The target was an expansin-like CBD domain-containing protein from Mesangiospermae.

Target sequence: VNHVRVPCKYPGVNIAFRVDQGANPFYFKTLIEFEDDDGDLKAVALKEAGSGAWTPMAQDWGALWRLNNGRRLRAPFSLRLTSDSGRKLVVNNVIPANWKAGATYRSLVNYP

Starting nanobody, numbered sequentially along the chain: EVQLVESGGGLVQAGGSLRLSCVASGIPISIRQLAWYRQPPGNERDWVATIVGDVTEYADSVKGRFTVSRDNAKNTLYLQMNSLEPEDTATYYCWDMDREIWGQGTLVTVSS

Here is the predicted structure of the unmutated complex.
């Protein structure tokens, strides 16, 4: 290699959360995309504002995940992403209190 | 089989009013978590209003102008639309959130 050592990149995972156009305060749905790869997930859970509980989301299709539990969902939302290997990433408050359907929210998180 | 059938759409001048109806068959509407959506020409479906039990919620763009209600005896969901604006032009759909069942839609055109 004819370069001085490449500057260290700090490890991180860029994730886009594309809120479905059909989402509403009782029906949250988001596409979850990892910027660097497809990011295969076996589970996703959502934590509402002021809650200590993680609620599982349903996988509708591909990377599309949904929660509709009959109650108004209190944003901001944190999401917990579980990979096929069982590894968990927690993305705190990525969906803000004033979230809108059709919006994209991004986060950079480190592997624990 | 559960069906939802919308009616009451039509052409109306800006500032006018319409009442849309969504008649359900196959299951009592009183136990459904229901919403109105609209699809403007050339655009995706946007959330308008939700009714769950006695709780109603509205998109900001329609709050104060639209009212959702239901008549359990007629098994019918209503959307009362007042102070209509050209931006309200869309096909309006009722939607059962639990079963993800859509009606066929009713067209509302608001002329300036």
């Amino acid at each position: 290699v004819n370069h001085v050592r490449v500057p260290c990149k700090y490890p991180g995972v860029n994730i886009a959360f594309r809120v479905d156009q059909g989402a509403n305060p009782f029906y949250f749905k988001t596409l979850i995309e990892f910027e660097d790869d497809d990011g295969d997930l076996k589970a996703v859970a959502l934590k509402e504002a002021g809650s200590g509980a993680w609620t599982p989301m349903a996988q509708d299709w591909g990377a599309l995940w949904r929660l509709n539990n009959g109650r108004r969902l209190r944003a901001p939302f944190s999401l917990r992403l579980t990979s096929d290997s069982g590894r968990k990433l927690v993305v705190n408050n990525v969906i803000p209190a004033n979230w809108k359907a059709g919006a994209t929210y991004r986060s950079l998180v480190n592997y624990p | 089989e559960v069906q939802l059938v919308e009616s009451g759409g039509g052409l109306v001048q800006a500032g006018g009013s319409l009442r849309l109806s969504c008649v359900a068959s196959g299951i009592p509407i009183s136990i459904r978590q229901l919403a109105w959506y609209r699809q403007p020409p050339g655009n995706e479906r946007d959330w308008v209003a939700t009714i769950v039990g006695d709780v109603t919620e509205y998109a900001d763009s329609v709050k104060g102008r639209f009212t959702v209600s239901r008549d359990n005896a007629k098994n019918t969901l209503y959307l009362q639309m007042n102070s209509l604006e050209p931006e309200d032009t869309a096909t309006y759909y009722c939607w059962d959130m639990d079963r993800e069942i859509w009606g066929q839609g009713t067209l509302v055109t608001v002329s300036s």

All structures and binding outcomes here were predicted from models, and none was measured.

The R32L/V55I mutant scored above the starting design and became the reference. In CDR2, Val55 had only grazed the target's Phe26, whereas the longer Ile55 packed against it, plausibly covering more of the hydrophobic ring. Position 32 in CDR1 made no lasting target contact as arginine or leucine, although its contribution could not be separated out.

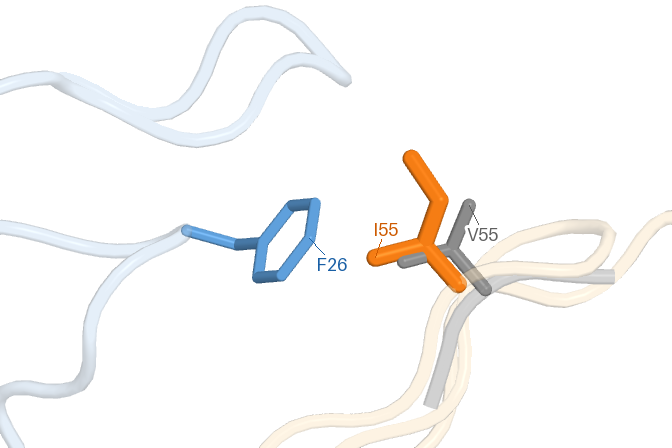
V55I beside the target's Phe26, with the old side chain in gray, the new one in orange and target residues in blue. Only one of the repeated predictions is pictured each time, with dashes for its possible hydrogen bonds; a bond that most other predictions lack is treated as absent in the text.

With E57W/D98A, predicted affinity decreased sharply, and the reference was kept. Glu57 in CDR2 had packed on the target's Phe26 and Arg72 and formed a salt bridge with the arginine, while Asp98 in CDR3 only brushed the target's Asn68. The mutant could not be placed reliably on the target. Replacing the bridging carboxylate with a bulky, neutral indole seemed the likelier cause.

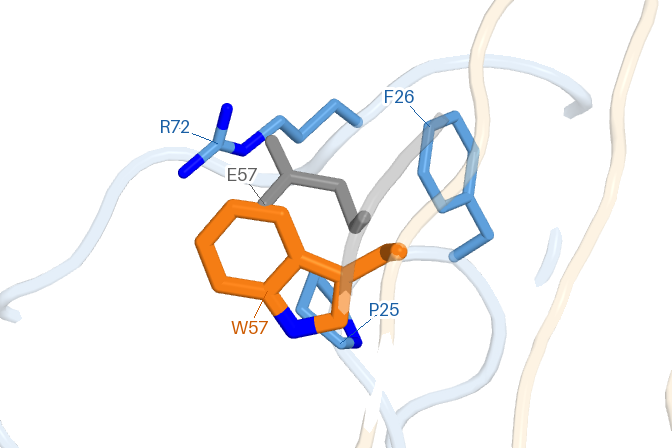
E57W with the target's Pro25, Phe26 and Arg72.

V52I/M97I scored far below the reference and yielded no dependable model of the complex. Val52 in CDR2 had rested on the target's Phe26, and Met97 in CDR3 lay against both Phe26 and Tyr27. Although the mutations preserved hydrophobicity, one added bulk and the other replaced a flexible chain with a branched one. Either could have spoiled the fit around these rings.

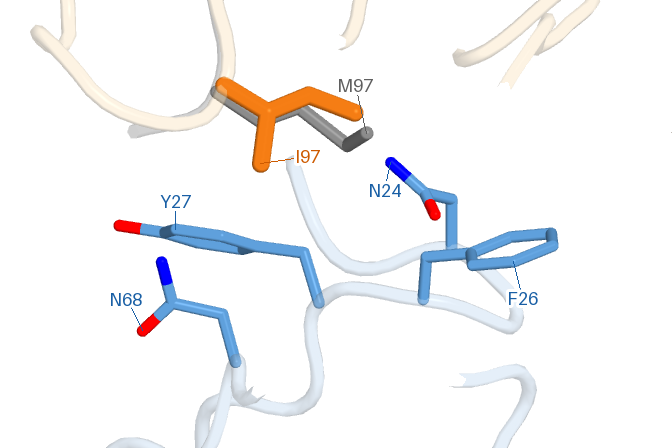
M97I laid onto the earlier design's pose, with the target's Asn24, Phe26, Tyr27 and Asn68.

Predicted affinity increased with T50S/E100D, which became the new reference. Ser50 in CDR2 kept threonine's contact with the target's Phe26, and the binder's Glu57 gained packing on the target's Pro25. In CDR3, Glu100 had packed on and hydrogen-bonded to the target's Tyr27 and formed a salt bridge with its Arg66, but also lay near its negatively charged Asp60. The shorter Asp100 had no persistent target contact. Relief of that repulsion, or a closer fit around the smaller Ser50, may have outweighed the lost interactions.

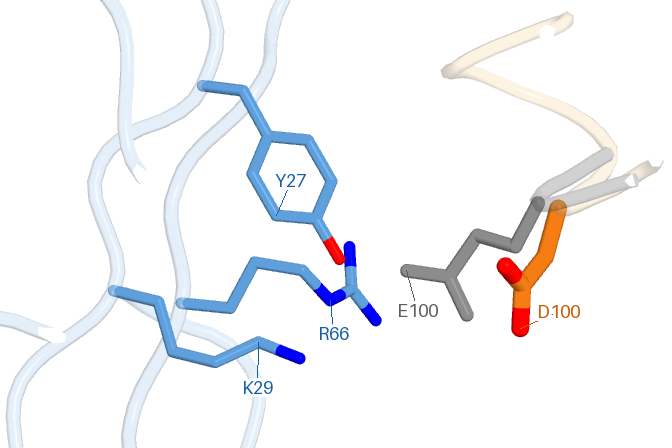
E100D with the target's Tyr27, Lys29 and Arg66.

For I55L/E57I, predicted affinity was much lower, and the binding orientation became uncertain. In the reference, which was retained, Ile55 packed on the target's Phe26, and Glu57 spanned its Pro25, Phe26 and Arg72. Leucine changed only the branching at position 55, whereas isoleucine at 57 removed the charge that paired with Arg72, making it the stronger suspect.

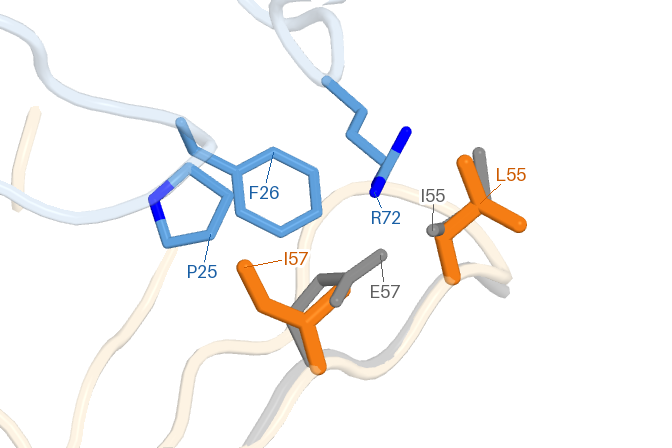
I55L/E57I laid onto the earlier design's pose, with the target's Pro25, Phe26 and Arg72.

The V52F/E57I mutant scored well below the reference, with no credible binding arrangement. By this stage the binder's Val52 touched the target's Gly70 as well as Phe26, and a phenyl ring may have been too large for that space. Ile57 again could not form the salt bridge to the target's Arg72, so crowding could not be distinguished from the loss of charge.

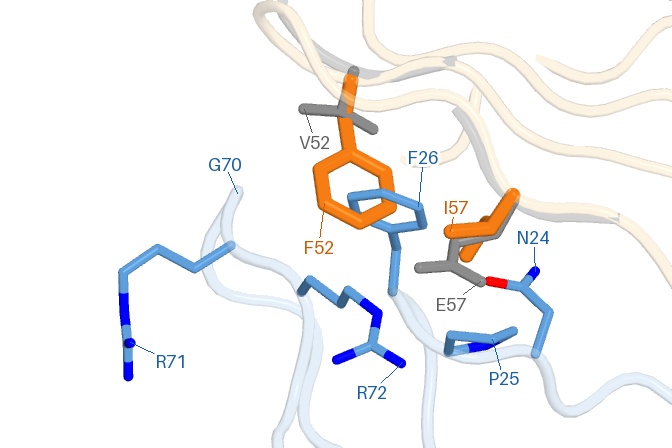
V52F/E57I laid onto the earlier design's pose, with the target's Asn24 to Phe26 and Gly70 to Arg72.

Mutating CDR3 with M97Y/D98E caused a large decrease in predicted affinity, and the pair was dropped. No convincing complex emerged. Met97 had fitted against the target's Phe26 and Tyr27, where a rigid tyrosine ring might adapt less readily than methionine. Glu98 kept the charge of an aspartate that scarcely reached the target's Asn68, so the earlier contacts offered little reason to blame it.

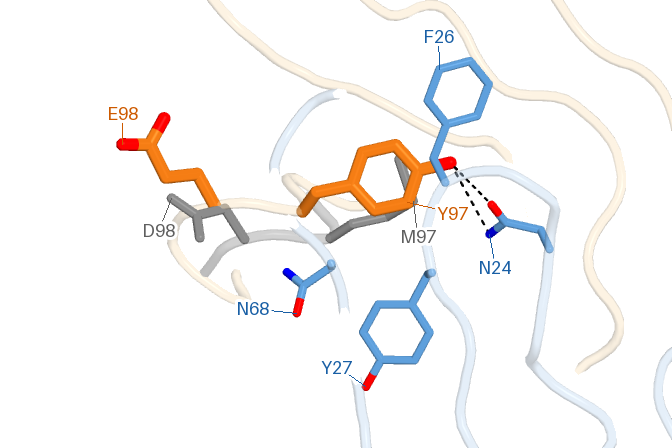
M97Y/D98E with the target's Asn24, Phe26, Tyr27 and Asn68.

V52I/E57Y scored far below the reference and likewise lacked a reliable placement. It enlarged the binder residue lying against the target's Phe26 and Gly70 and removed the acidic partner of the target's Arg72. Aromatic rings can stack on arginine, but neither tyrosine here nor tryptophan earlier appeared to substitute for glutamate, though both came with a second mutation.

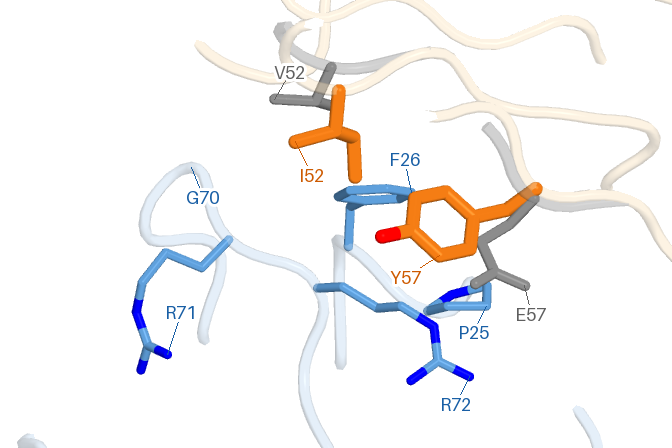
V52I/E57Y laid onto the earlier design's pose, with the target's Pro25, Phe26 and Gly70 to Arg72.

Predicted affinity was much lower for A35V/W95F, leaving the reference unchanged and the mutant's position on the target unresolved. Trp95 in CDR3 had packed on the target's Tyr27, and phenylalanine offered a smaller surface for that contact. Ala35 in CDR1 had no stable target contact, but valine there might have disturbed the nanobody's own packing.

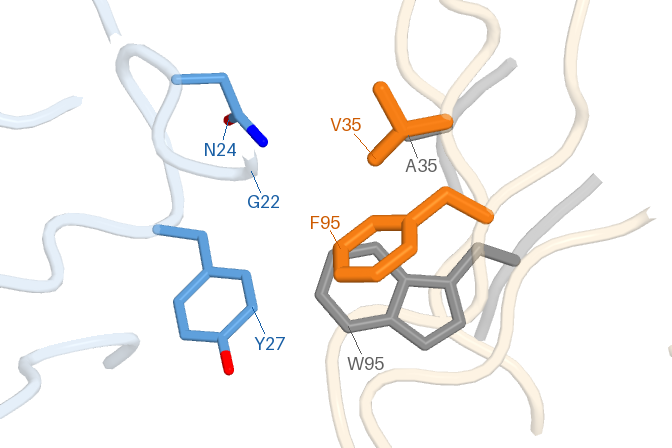
A35V/W95F with the target's Gly22, Asn24 and Tyr27.

The S50T/D98H mutant scored below the reference and was set aside, although it still formed a modelled complex. Thr50 touched the target's Phe26 as serine had, while His98 lost aspartate's marginal contact with the target's Asn68. The binder's Glu57 also stopped packing on the target's Pro25, a contact that had appeared when Ser50 was introduced. This suggested that threonine's extra methyl group hindered close approach, though His98 may have contributed.

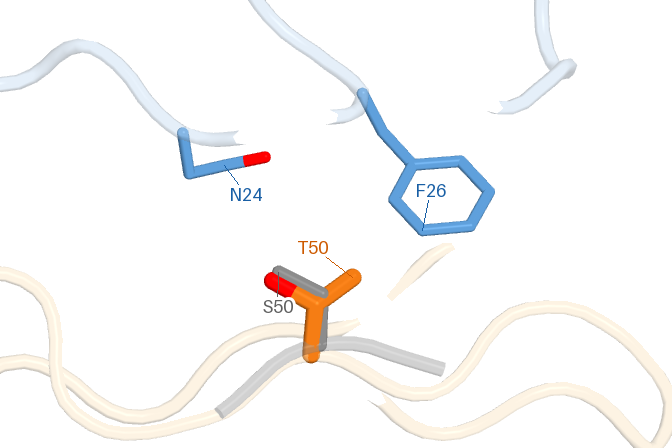
S50T with the target's Asn24 and Phe26.

With S50Q/M97H, predicted affinity decreased steeply and no trustworthy complex was obtained, so the reference stood. Both binder positions had contacted the target's Phe26, and Met97 also touched its Tyr27. Glutamine put a longer polar chain where a small one had sufficed, and histidine replaced flexible, nonpolar packing with a polar ring. Either change could have suited this aromatic patch poorly.

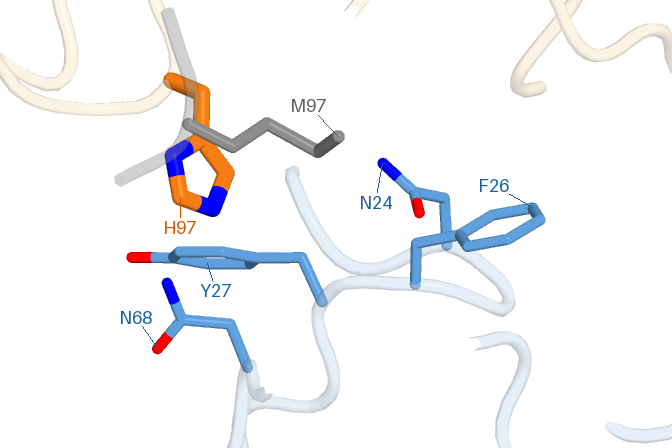
M97H with the target's Asn24, Phe26, Tyr27 and Asn68.

I55L/E57D scored below the reference and was not carried forward. Leu55 still packed on the target's Phe26. Asp57 retained the Pro25 contact and the salt bridge to the target's Arg72, but no longer packed on Phe26 or Arg72, and a new hydrogen bond from the binder's Thr56 backbone to Arg72 apparently did not compensate. Since Leu55 allowed a defined complex here, the earlier I55L/E57I result pointed more strongly to Ile57.

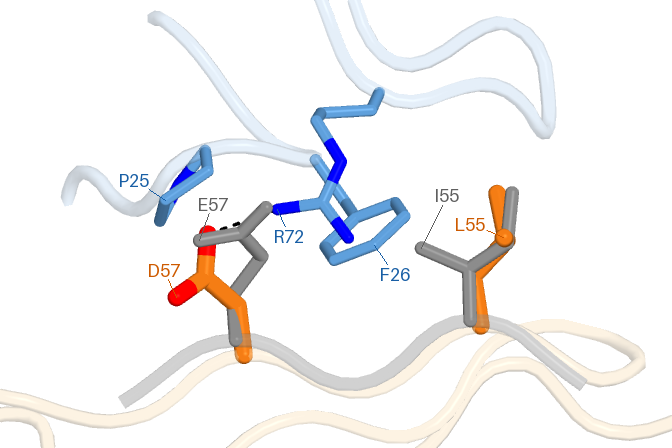
I55L/E57D with the target's Pro25, Phe26 and Arg72.

Predicted affinity was higher for S50A/I55M, and this mutant became the reference. Ala50 maintained contact with the target's Phe26 without serine's hydroxyl. Met55 kept isoleucine's packing on Phe26 and also reached the target's Arg72, to which the backbone of the binder's Thr56 now hydrogen-bonded. A long, flexible side chain seemed well suited to spanning the two target loops, though the mutations were not tested separately.

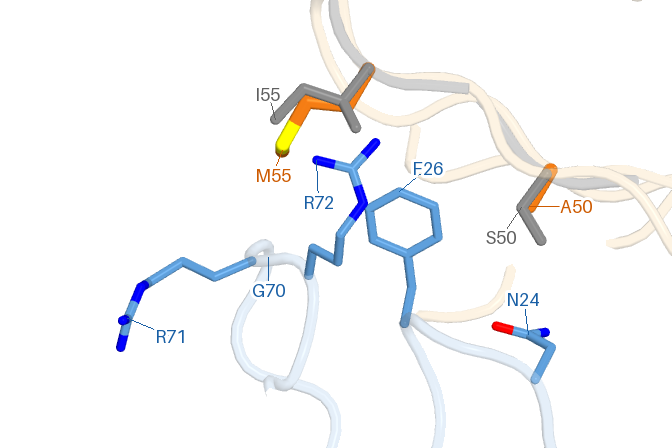
S50A/I55M with the target's Asn24, Phe26 and Gly70 to Arg72.

The A35M/D98N mutant scored below this reference and was discarded. Met35 packed on the target's Asn24, which alanine had only skimmed, while Asn98 remained at the fringe of the target's Asn68. The binder's Met97 gained contact with Asn68 but lost its packing on the target's Phe26. The added bulk at 35 or the lost charge at 98 may have shifted it, trading a useful hydrophobic contact for a poorer one.

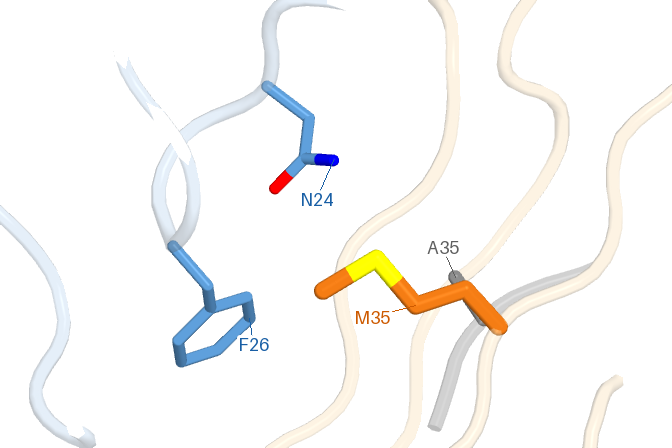
A35M with the target's Asn24 and Phe26.

For V52Y/T56S, predicted affinity was far lower, with no well-defined complex, and the reference was retained. The binder's Thr56 had bonded to the target's Arg72 through its backbone, which serine could in principle also do. Tyrosine in place of Val52, against the target's Phe26 and Gly70, was the more probable problem, consistent with the other mutants that enlarged this position.

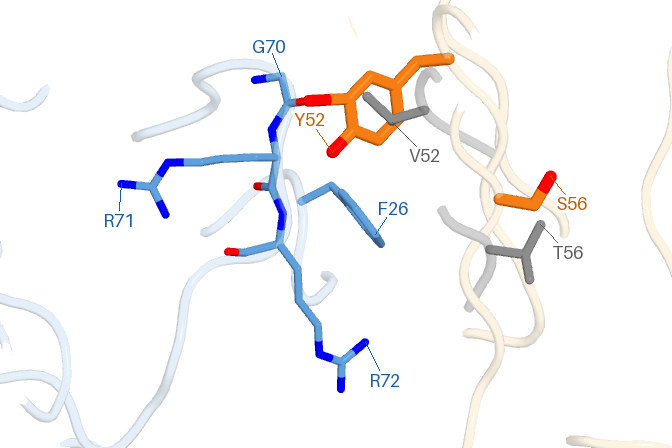
V52Y/T56S with the target's Phe26 and Gly70 to Arg72.

T56I/E57D scored about level with the reference and did not replace it. Ile56 preserved the backbone hydrogen bond to the target's Arg72, suggesting some freedom in this side chain. Asp57 gave up packing on Arg72 but kept the salt bridge and the contacts with the target's Pro25 and Phe26. In this setting, the shorter acid appeared adequate.

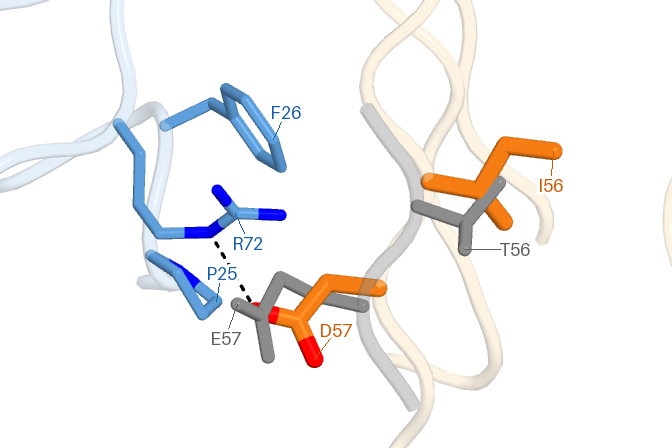
T56I/E57D with the target's Pro25, Phe26 and Arg72.

The best design overall was the S50A/I55M mutant, carrying R32L/T50A/V55M/E100D relative to the start. Its predicted affinity was much higher than that of the starting nanobody, and its interface was modelled with confidence.

Final sequence: EVQLVESGGGLVQAGGSLRLSCVASGIPISILQLAWYRQPPGNERDWVAAIVGDMTEYADSVKGRFTVSRDNAKNTLYLQMNSLEPEDTATYYCWDMDRDIWGQGTLVTVSS

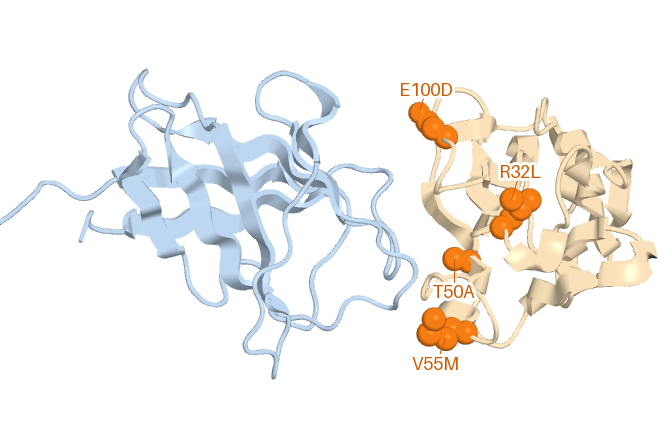
The whole final complex, with the target in pale blue, the binder in pale orange and side chains that differ from the start as orange spheres.

The predictions favored a binder that surrounded the target's Phe26 with small or flexible nonpolar side chains: Ala50, Val52, Met55 and Met97. The binder's Trp95 and Met97 covered the target's Tyr27. The target's Arg72 was best met by an acid at binder position 57, with packing from Met55 and a backbone hydrogen bond from position 56. At binder position 100, a short aspartate without target contacts was sufficient.

The framework supplied the rest and was never mutated, so its preferences remained untested. The binder's Tyr37 hydrogen-bonded to the target's Gly22 backbone and Asn24, Glu44 and Asp46 engaged the target's Gln21, and Trp47 packed on its Asn24 and Pro25. The binder's Asp60 formed a salt bridge with the target's Lys100.

Because mutations came in pairs, individual preferences remained inferences. The predictions argued most consistently against removing the charge at binder position 57, enlarging Val52, or replacing Met97 with a branched or aromatic residue. More tentatively, they favored keeping positions 35 and 50 small and leaving Trp95 and Asp98 in place.